Side-chain substitutions in a minibinder directed at an HK97 gp10 family phage protein

The target is an HK97 gp10 family phage protein from Bacillota, or possibly one domain of it.

Target sequence: MASKVFRTPVELKNYIQVLCDKAIKATVEEAKKQLTKCIDEQYYKDPEFYPNVYERTEAFLNSATGQLLSNNSAEIYIDVEGMHYKNNFNAMQVVTWASNSQHGANYYQTSTPDFWSTYIEWCNENLIELLKINLRKVGLKIK

Starting binder sequence: MSRRDRDRDRDRDRRRRQNFFIRVPIDPDDDDDELDASDEDEAVSEENADDFLEAYRERYGGHGLELKLQIKSSMDGDRLKLRIDIAIEEV

The two are predicted to dock like this:
């Protein structure tokens, strides 16, 4: 056997945790790209978009962020603190309105599904299988 | 009266953003070409994977390992987050 030898069950579990961290990293990058795509399609390219309350920039488009945490965990989120608008307009308010499709004139709620619900629907359909694929790529036998 | 009371779709969105999780067993029975793909004495060959799983079963009383995949979302202001967790569990 030319395989790695583990002296305790804890060493084996820790090694599997390392493989899981690699798989999560790959999954986060792909899921982050999908979040950006949802922002672009459901907010920026909404045909009913009419931002007459603030001046739109690409700050929101570029706000999707992935962060690896300890213990085989990660987050994907909107980095509001990195979003800057003219006259210090409230970036969190922009995201809140977008999450309700309230980006028509005077906060009108457009008929286009919001970016976050659209993203979560994609995650419901795809994220588990994506994670399984990445777990298999790092050498774990996943059914 | 809050805006939440005016928007019943918002209440449903909160419920739909609850946990997604699935148990995924770690199984030594893998794709047949994994050994060819690695072609290394690397610890991740199919033979090495079988050794990991068997060693774990022996040390934990004959039970296998499973990965518990948990995905959570939130939609409350600065909490537009998706969280991914993997737990390694005995079965």

All structures and all effects of sequence changes described here are inferred from computational predictions, not measured.

Computationally, the candidate carrying glutamine in place of Met75 binds comparably to the parent sequence, meaning the best design so far, at this point the starting binder. Met75 lies in a binder loop and packs against the target's Trp116, whereas the more polar glutamine finds no lasting partner. The binder shifts, gaining some nonpolar contacts and losing others, which may offset the loss. Methionine is retained.

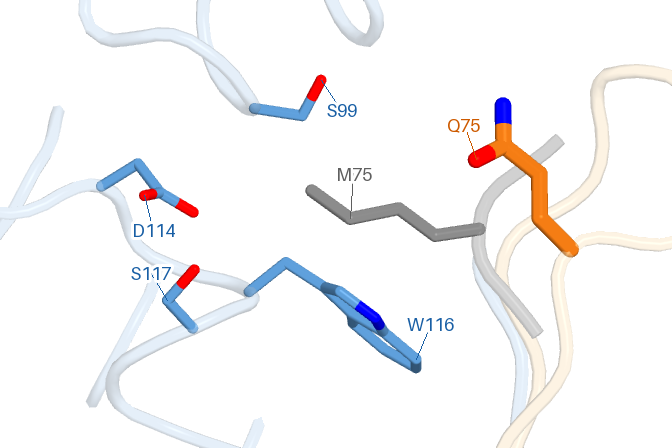
Glutamine in place of Met75 near the target's Trp116 and Ser117, with the old side chain gray, the new one orange and target residues blue. These views use one predicted model apiece and draw its polar contacts as dashes; a bond that most other predictions lack is treated as absent in the text.

The next candidate combines isoleucine in place of Arg59, phenylalanine in place of Leu67 and glutamate in place of Lys81, and predicted binding worsens. No reliable complex is obtained. In the parent, Arg59 of the second helix rests on the target's Pro9, Leu67 of the second strand on its Cys20 and Leu135, and Lys81 of the third strand on its Tyr77 while forming a salt bridge with its Glu75. Charge repulsion at position 81 and crowding at 67 are both plausible, but the effects cannot be separated. The parent stands.

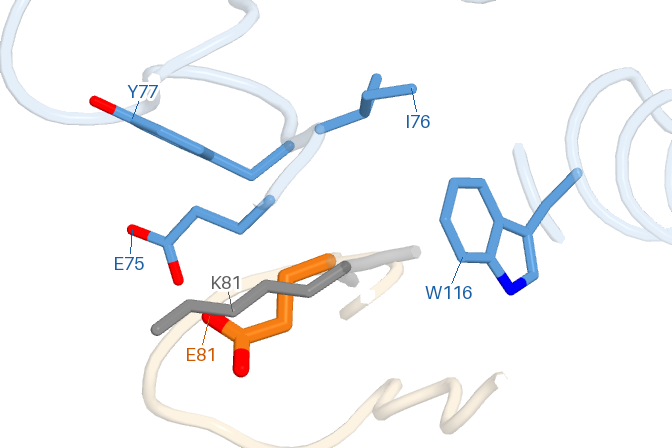
Glutamate in place of Lys81, with the target's Glu75 and Tyr77.

With glutamate in place of Pro25, glutamine in place of Asp50 and histidine in place of Arg59, predicted affinity goes down, and the binder cannot be placed with confidence. Pro25, in the first strand, only grazes the target's Lys141 to Lys143; Asp50, in the second helix, has no stable partner; and Arg59 supplies the contact with the target's Pro9. None can be singled out as the cause, and all three are kept.

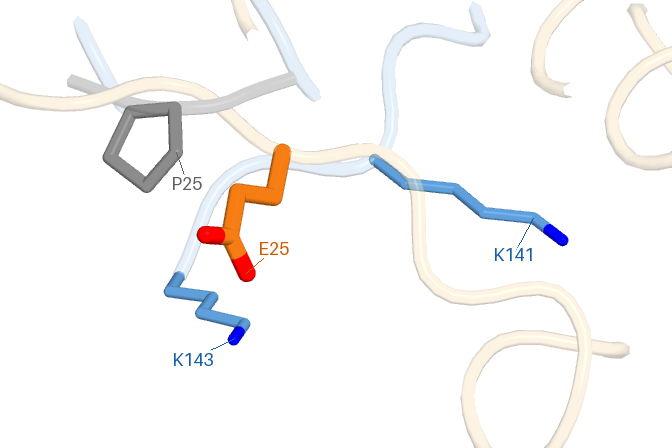
Glutamate in place of Pro25, overlaid on the parent's pose beside the target's Lys141 and Lys143.

The binder carrying proline in place of Leu35 is computed to bind about as well as the parent sequence. Leucine at this loop position makes no persistent contact, and proline merely brushes the target's Glu11. Small gains and losses elsewhere appear to cancel, and the substitution is not adopted here.

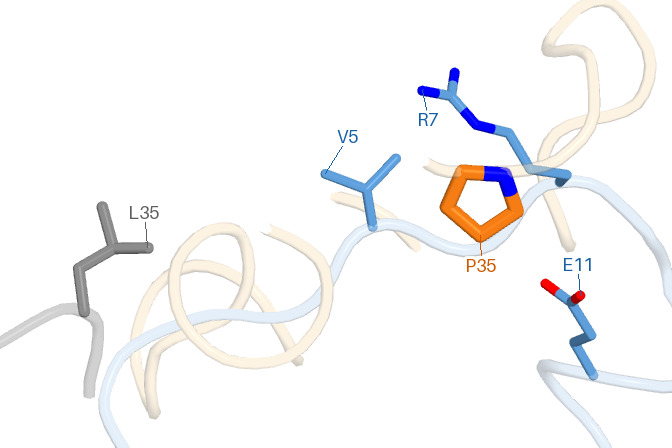
Proline in place of Leu35, with the old binder overlaid on the new pose near the target's Val5, Arg7 and Glu11.

For isoleucine in place of Pro25, the predicted consequence is weaker binding. The model yields no dependable pose, which the loss of proline's faint contact with the end of the target chain hardly explains. Because its ring restricts the backbone, proline may instead help to shape the binder's first strand. It remains in the parent.

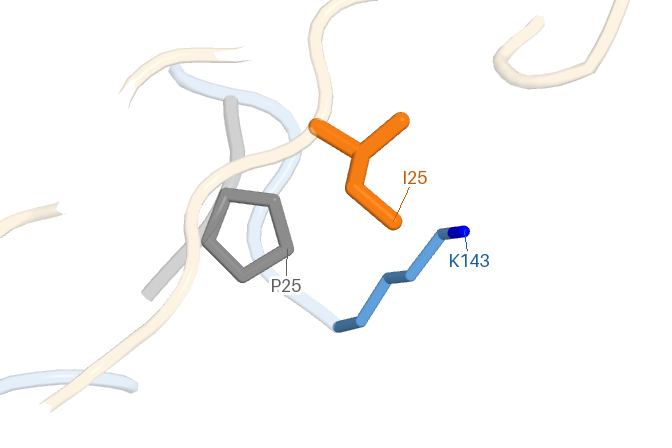
Isoleucine in place of Pro25, overlaid on the parent's pose beside the target's Lys143.

With glycine in place of Leu82, modelled affinity falls, and no convincing complex forms. Leu82 belongs to the binder's third strand, which pairs with a strand of the target. It makes a backbone hydrogen bond with the target's Ile76 and packs against both that residue and Tyr119. Glycine removes the nonpolar side chain and loosens the backbone, probably undermining packing and pairing together. Leucine is retained.

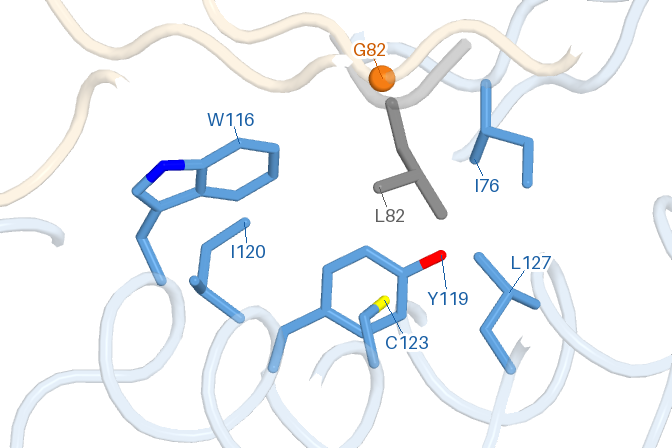
Glycine in place of Leu82, with the target's Ile76, Tyr119, Cys123 and Leu127.

Computationally, the candidate carrying proline in place of Leu35, leucine in place of Ala49 and aspartate in place of Glu90 binds more favorably than the parent sequence. None of the old residues has a stable contact, nor does Pro35. Leu49, however, reaches from the second helix to the target's Tyr15, and Asp90, at the end of the third strand, forms a salt bridge with its Lys13. The pose also shifts, bringing the binder's Leu82 and Ile86 against the target's Leu127 and Leu135, respectively. Since Pro35 alone was neutral, the other two substitutions are likelier contributors, though neither is isolated. This candidate becomes the parent.

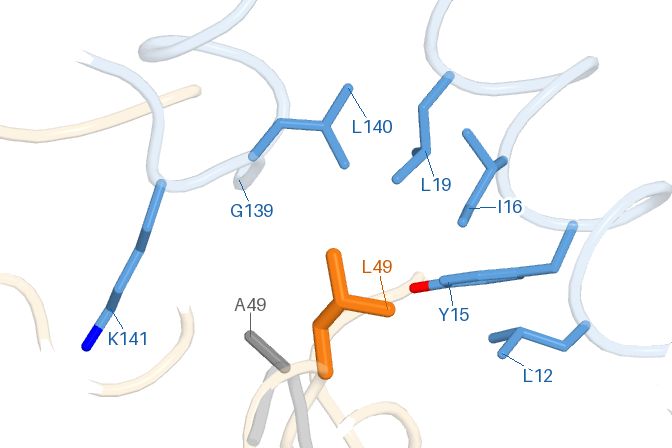
Leucine in place of Ala49, with the target's Leu12, Tyr15, Ile16 and Leu19.

When tyrosine in place of Ala43 is joined by methionine in place of Leu82 and lysine in place of Arg83, predicted binding worsens. Tyr43, in a loop, loses alanine's marginal contact with the target's Lys4. Met82 preserves the backbone hydrogen bond and the packing on the target's Cys123 and Leu127, but no longer packs on its Ile76 or Tyr119. Lys83 still lies against the target's Glu75, without the salt bridge. The binder also moves, and its Asp27 loses a backbone hydrogen bond to the target's Lys141. Any of these losses could contribute, and the candidate is set aside.

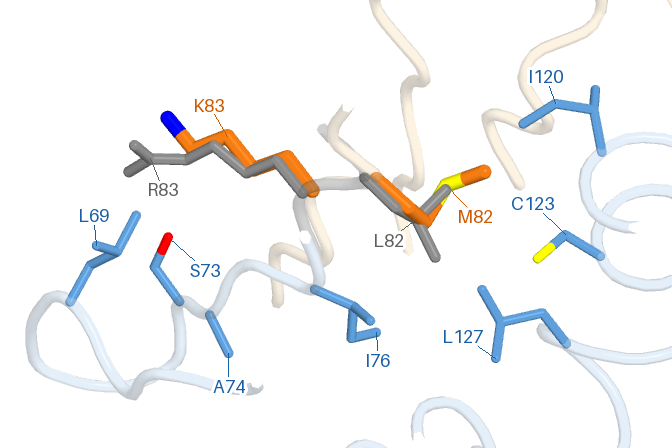
Methionine in place of Leu82 and lysine in place of Arg83, with the target's Ser73, Ile76, Cys123 and Leu127.

With tyrosine in place of Asp41, predicted affinity drops sharply, and the binder has no well-defined position on the target. This loop aspartate has no steady partner in the parent, so the contacts do not explain the result. Asp41 stays.

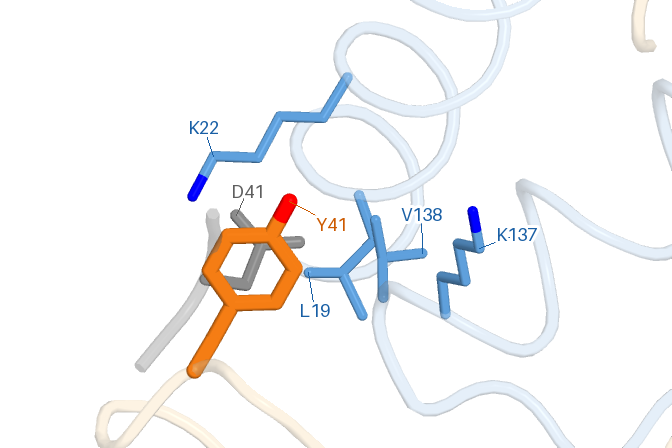
Tyrosine in place of Asp41, with the target's Leu19, Lys22, Lys137 and Val138.

In the model, the binder carrying aspartate in place of Ser45 binds much like the parent sequence. Neither residue engages the target consistently from this loop, which may explain why the added charge is tolerated. Serine is carried forward.

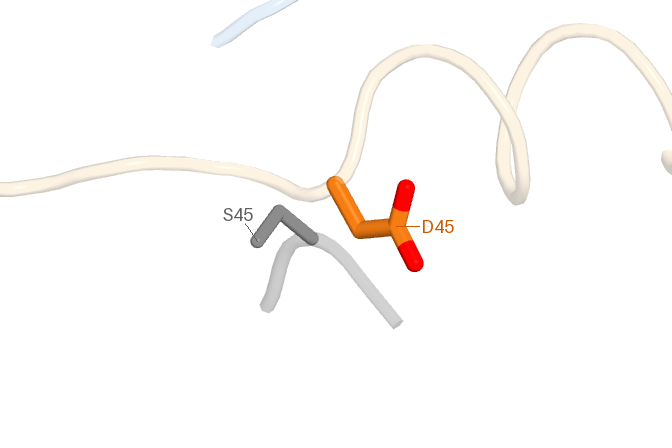
Aspartate in place of Ser45, with no target residue close enough to be drawn.

The consequence of tryptophan in place of Ile88 is that predicted binding becomes far worse. Ile88 packs from the third strand against Ile16 and Gln17 on a target helix, whereas the tryptophan candidate has no credible pose. The large, rigid indole ring probably cannot fit the space that isoleucine occupies, and the parent is unchanged.

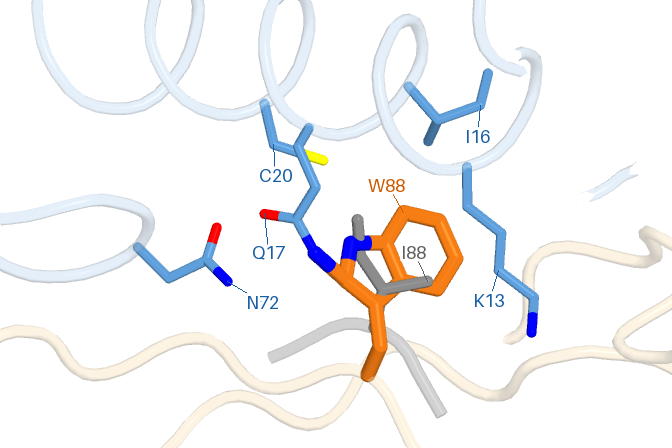
Tryptophan in place of Ile88, with the target's Lys13, Ile16, Gln17 and Cys20.

With lysine in place of Val24, glutamate in place of Asp32 and threonine in place of Ile86, computed affinity falls steeply, and no reliable arrangement emerges. In the parent, Val24 of the first strand packs on the target's Ile142, while Asp32 lies in a loop without a lasting contact. Ile86 sits among the target's Cys20, Ile24, Leu131 and Leu135, and its backbone bonds to the target's Asn72. Placing charged and polar groups against these nonpolar surfaces is likely costly, although the share of each is unknown. None is adopted.

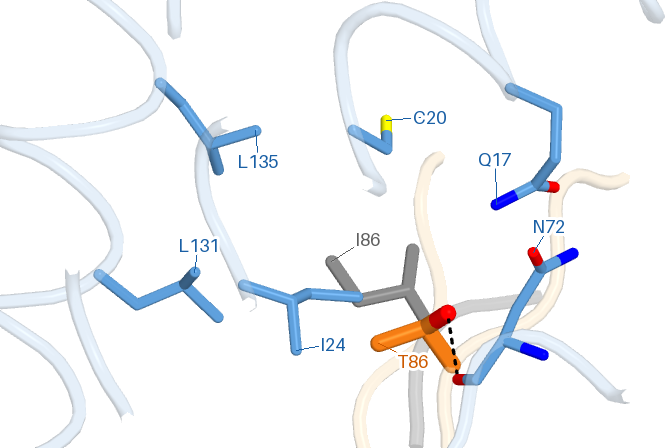
Threonine in place of Ile86, with the target's Cys20, Ile24, Asn72, Leu131 and Leu135.

Computationally, the candidate carrying valine in place of Phe20 compares favorably with the parent sequence. At this first-strand position, phenylalanine lies against the target's polar Asn124, whereas valine meets its Ile128. A compact, branched side chain suits both a strand and an aliphatic partner, which may account for the gain. Further away, the binder's Val44 now packs on the target's Glu11 and Leu12, and its Glu46 makes a backbone hydrogen bond to the target's Tyr15. Val20 enters the parent sequence.

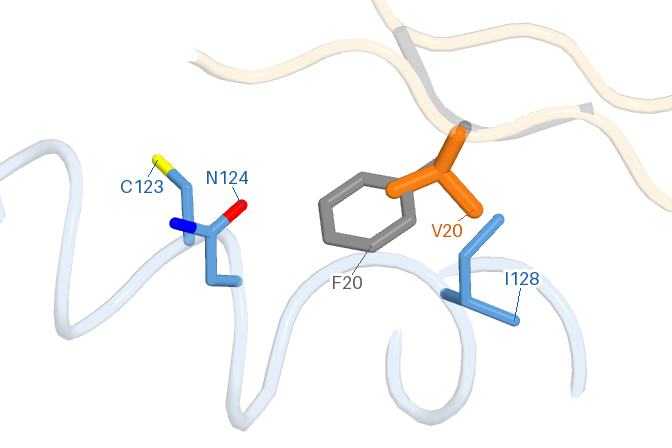
Valine in place of Phe20, with the target's Cys123, Asn124 and Ile128.

For asparagine in place of Tyr60, the prediction is that binding improves. Tyrosine packs on the target's Pro9 from the loop after the second helix, while asparagine has no persistent contact. The salt bridge between the binder's Asp90 and the target's Lys13 also disappears, so the contacts do not account for the gain. Asparagine readily adopts turn conformations and may suit the loop itself. This candidate is the new parent.

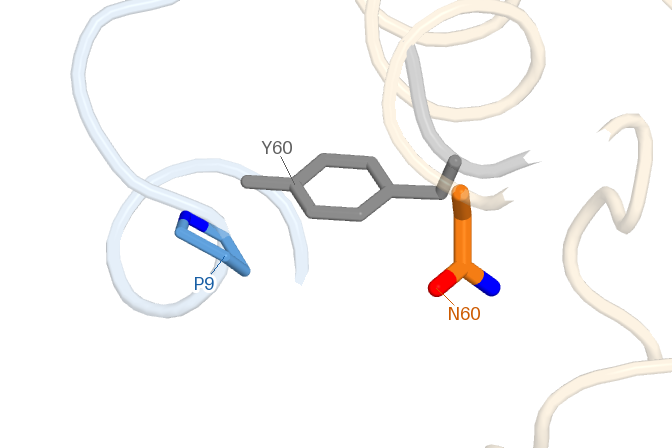
Asparagine in place of Tyr60, beside the target's Pro9.

With glutamate in place of Asp78, predicted affinity holds steady. Aspartate packs against the target's Met92 from the loop before the third strand, and the longer glutamate, with the same charge, only skims it. The closeness of this contact seems to matter little, and Asp78 is kept.

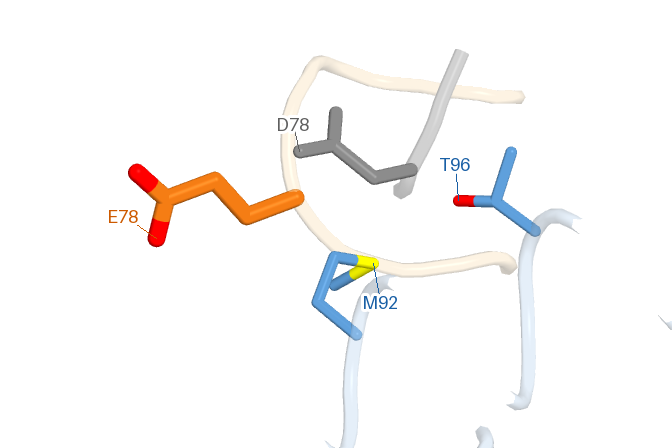
Glutamate in place of Asp78, with the target's Met92 and Thr96.

The binder carrying isoleucine in place of Pro25, now made from the current parent, is computed to bind less favorably than that parent. A pose is obtained this time, and isoleucine, like proline, makes only glancing contact near the target's Lys141. Despite some new packing elsewhere, the binder's Arg16 loses its hydrogen bond to the backbone of the target's Ser99, and its Tyr56 leaves the target's Lys13. Weaker predictions in both backgrounds support an indirect, conformational role for proline, which is retained.

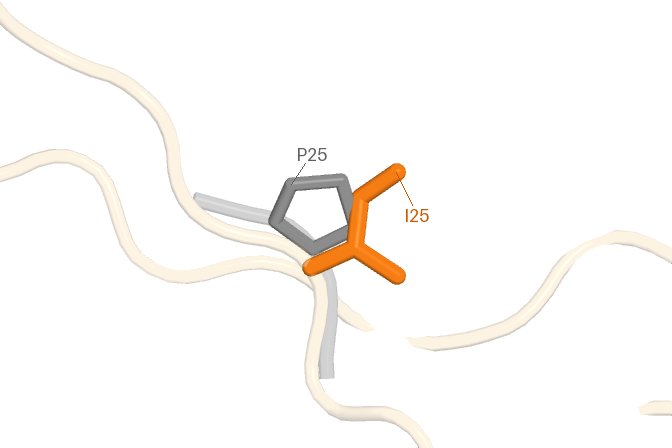
Isoleucine in place of Pro25, with no target residue within drawing range.

As for serine in place of Lys81, predicted binding holds. Serine exchanges the salt bridge to the target's Glu75 for a hydrogen bond and still packs against both Glu75 and Tyr77. The binder's Arg83 also loses its salt bridge to Glu75, but its Arg79 forms one, suggesting that neighboring basic residues can stand in for one another. The parent keeps lysine.

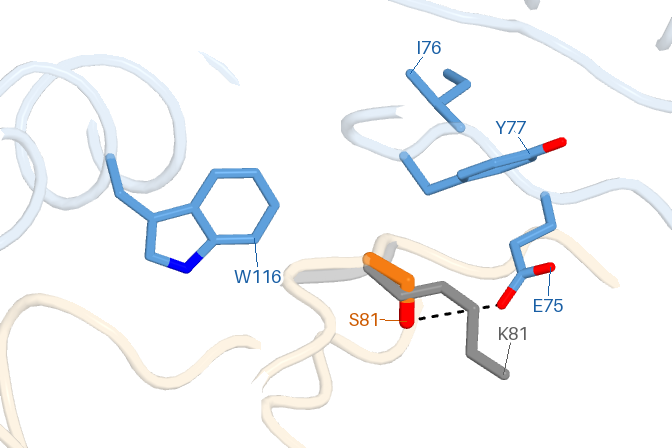
Serine in place of Lys81, with the target's Glu75 and Tyr77.

With valine in place of Ala37, modelled affinity is essentially unchanged. Neither side chain makes steady contact from this loop, so the extra nonpolar surface appears to go unused. The substitution is not taken up.

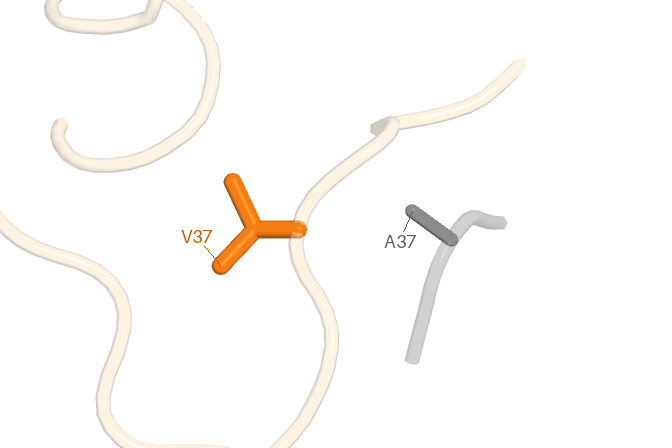
Valine in place of Ala37, with the old binder overlaid on the new pose and no target residue near enough to show.

Computationally, the candidate carrying isoleucine in place of Pro25, aspartate in place of Ser45 and arginine in place of Asp85 binds far less favorably than the parent sequence. Ile25 again only grazes the target, and Asp45 loses serine's light touch on the target's Tyr15. In the third strand, Arg85 rests on the target's Ser73 without the hydrogen bond that aspartate makes. The pose shifts, and the binder's Arg16 releases the target's Ser99, Trp116 and Ser117. Ile25 is unfavorable alone and Asp45 was neutral in an earlier parent, so Arg85 may add to the loss, but it is not tested separately. The parent is retained.

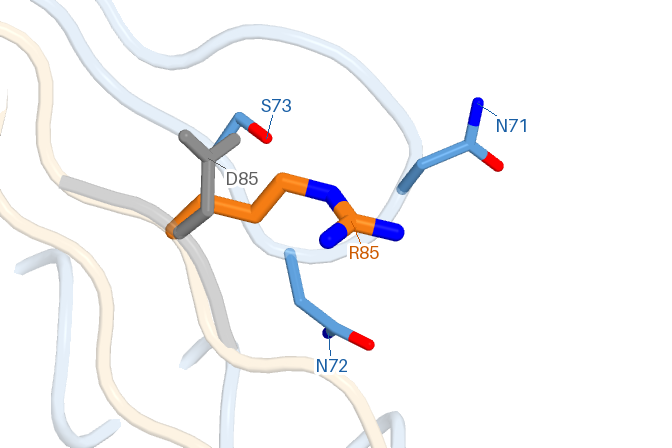
Arginine in place of Asp85, with the target's Asn71, Asn72 and Ser73.

The best design overall is therefore the candidate that introduced Asn60, which also carries Val20, Pro35, Leu49 and Asp90. It is predicted to bind far better than the starting binder, through a confidently modelled interface.

Final binder sequence: MSRRDRDRDRDRDRRRRQNVFIRVPIDPDDDDDEPDASDEDEAVSEENLDDFLEAYRERNGGHGLELKLQIKSSMDGDRLKLRIDIAIEDV

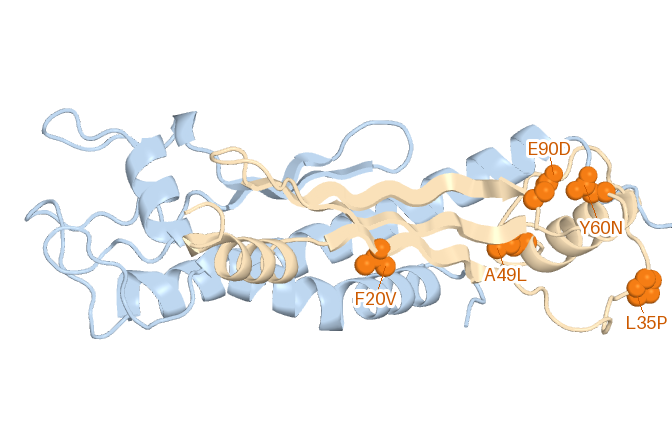
The final complex, with the target pale blue, the binder pale orange and the side chains that differ from the start as orange spheres.

For this target, the predictions favor a binder strand that pairs with the backbone at Asn72, Ala74 and Ile76 and presents aliphatic side chains to the adjacent helices. In the binder, Leu82 meets the target's Ile76, Tyr119 and Cys123; Ile86 meets its Cys20, Ile24, Leu131 and Leu135; and Ile88 meets its Ile16 and Gln17. The binder's Val20, Ile22, Leu67, Leu69 and Ile71 extend this nonpolar face across the target's Leu127, Ile128, Leu131 and Leu135, while Leu49, Phe52 and Leu53 of the second helix cover the target's Tyr15 and Leu12. Polar partners complete the modelled interface: a basic residue near the target's Glu75, a hydrogen-bonding side chain opposite its Ser73, acidic residues near its Arg7 and Lys141, and the binder's Arg16 at its Ser99 and Asp114.

At the level of single binder positions, the predictions favor valine over phenylalanine at 20, asparagine over tyrosine at 60, and the retention of Pro25, whereas positions 35, 37, 45, 75, 78 and 81 tolerate the individual substitutions tried. They disfavor glycine at 82, tryptophan at 88 and tyrosine at 41 and, less certainly because the changes came together, charged or polar side chains at the nonpolar positions 24 and 86.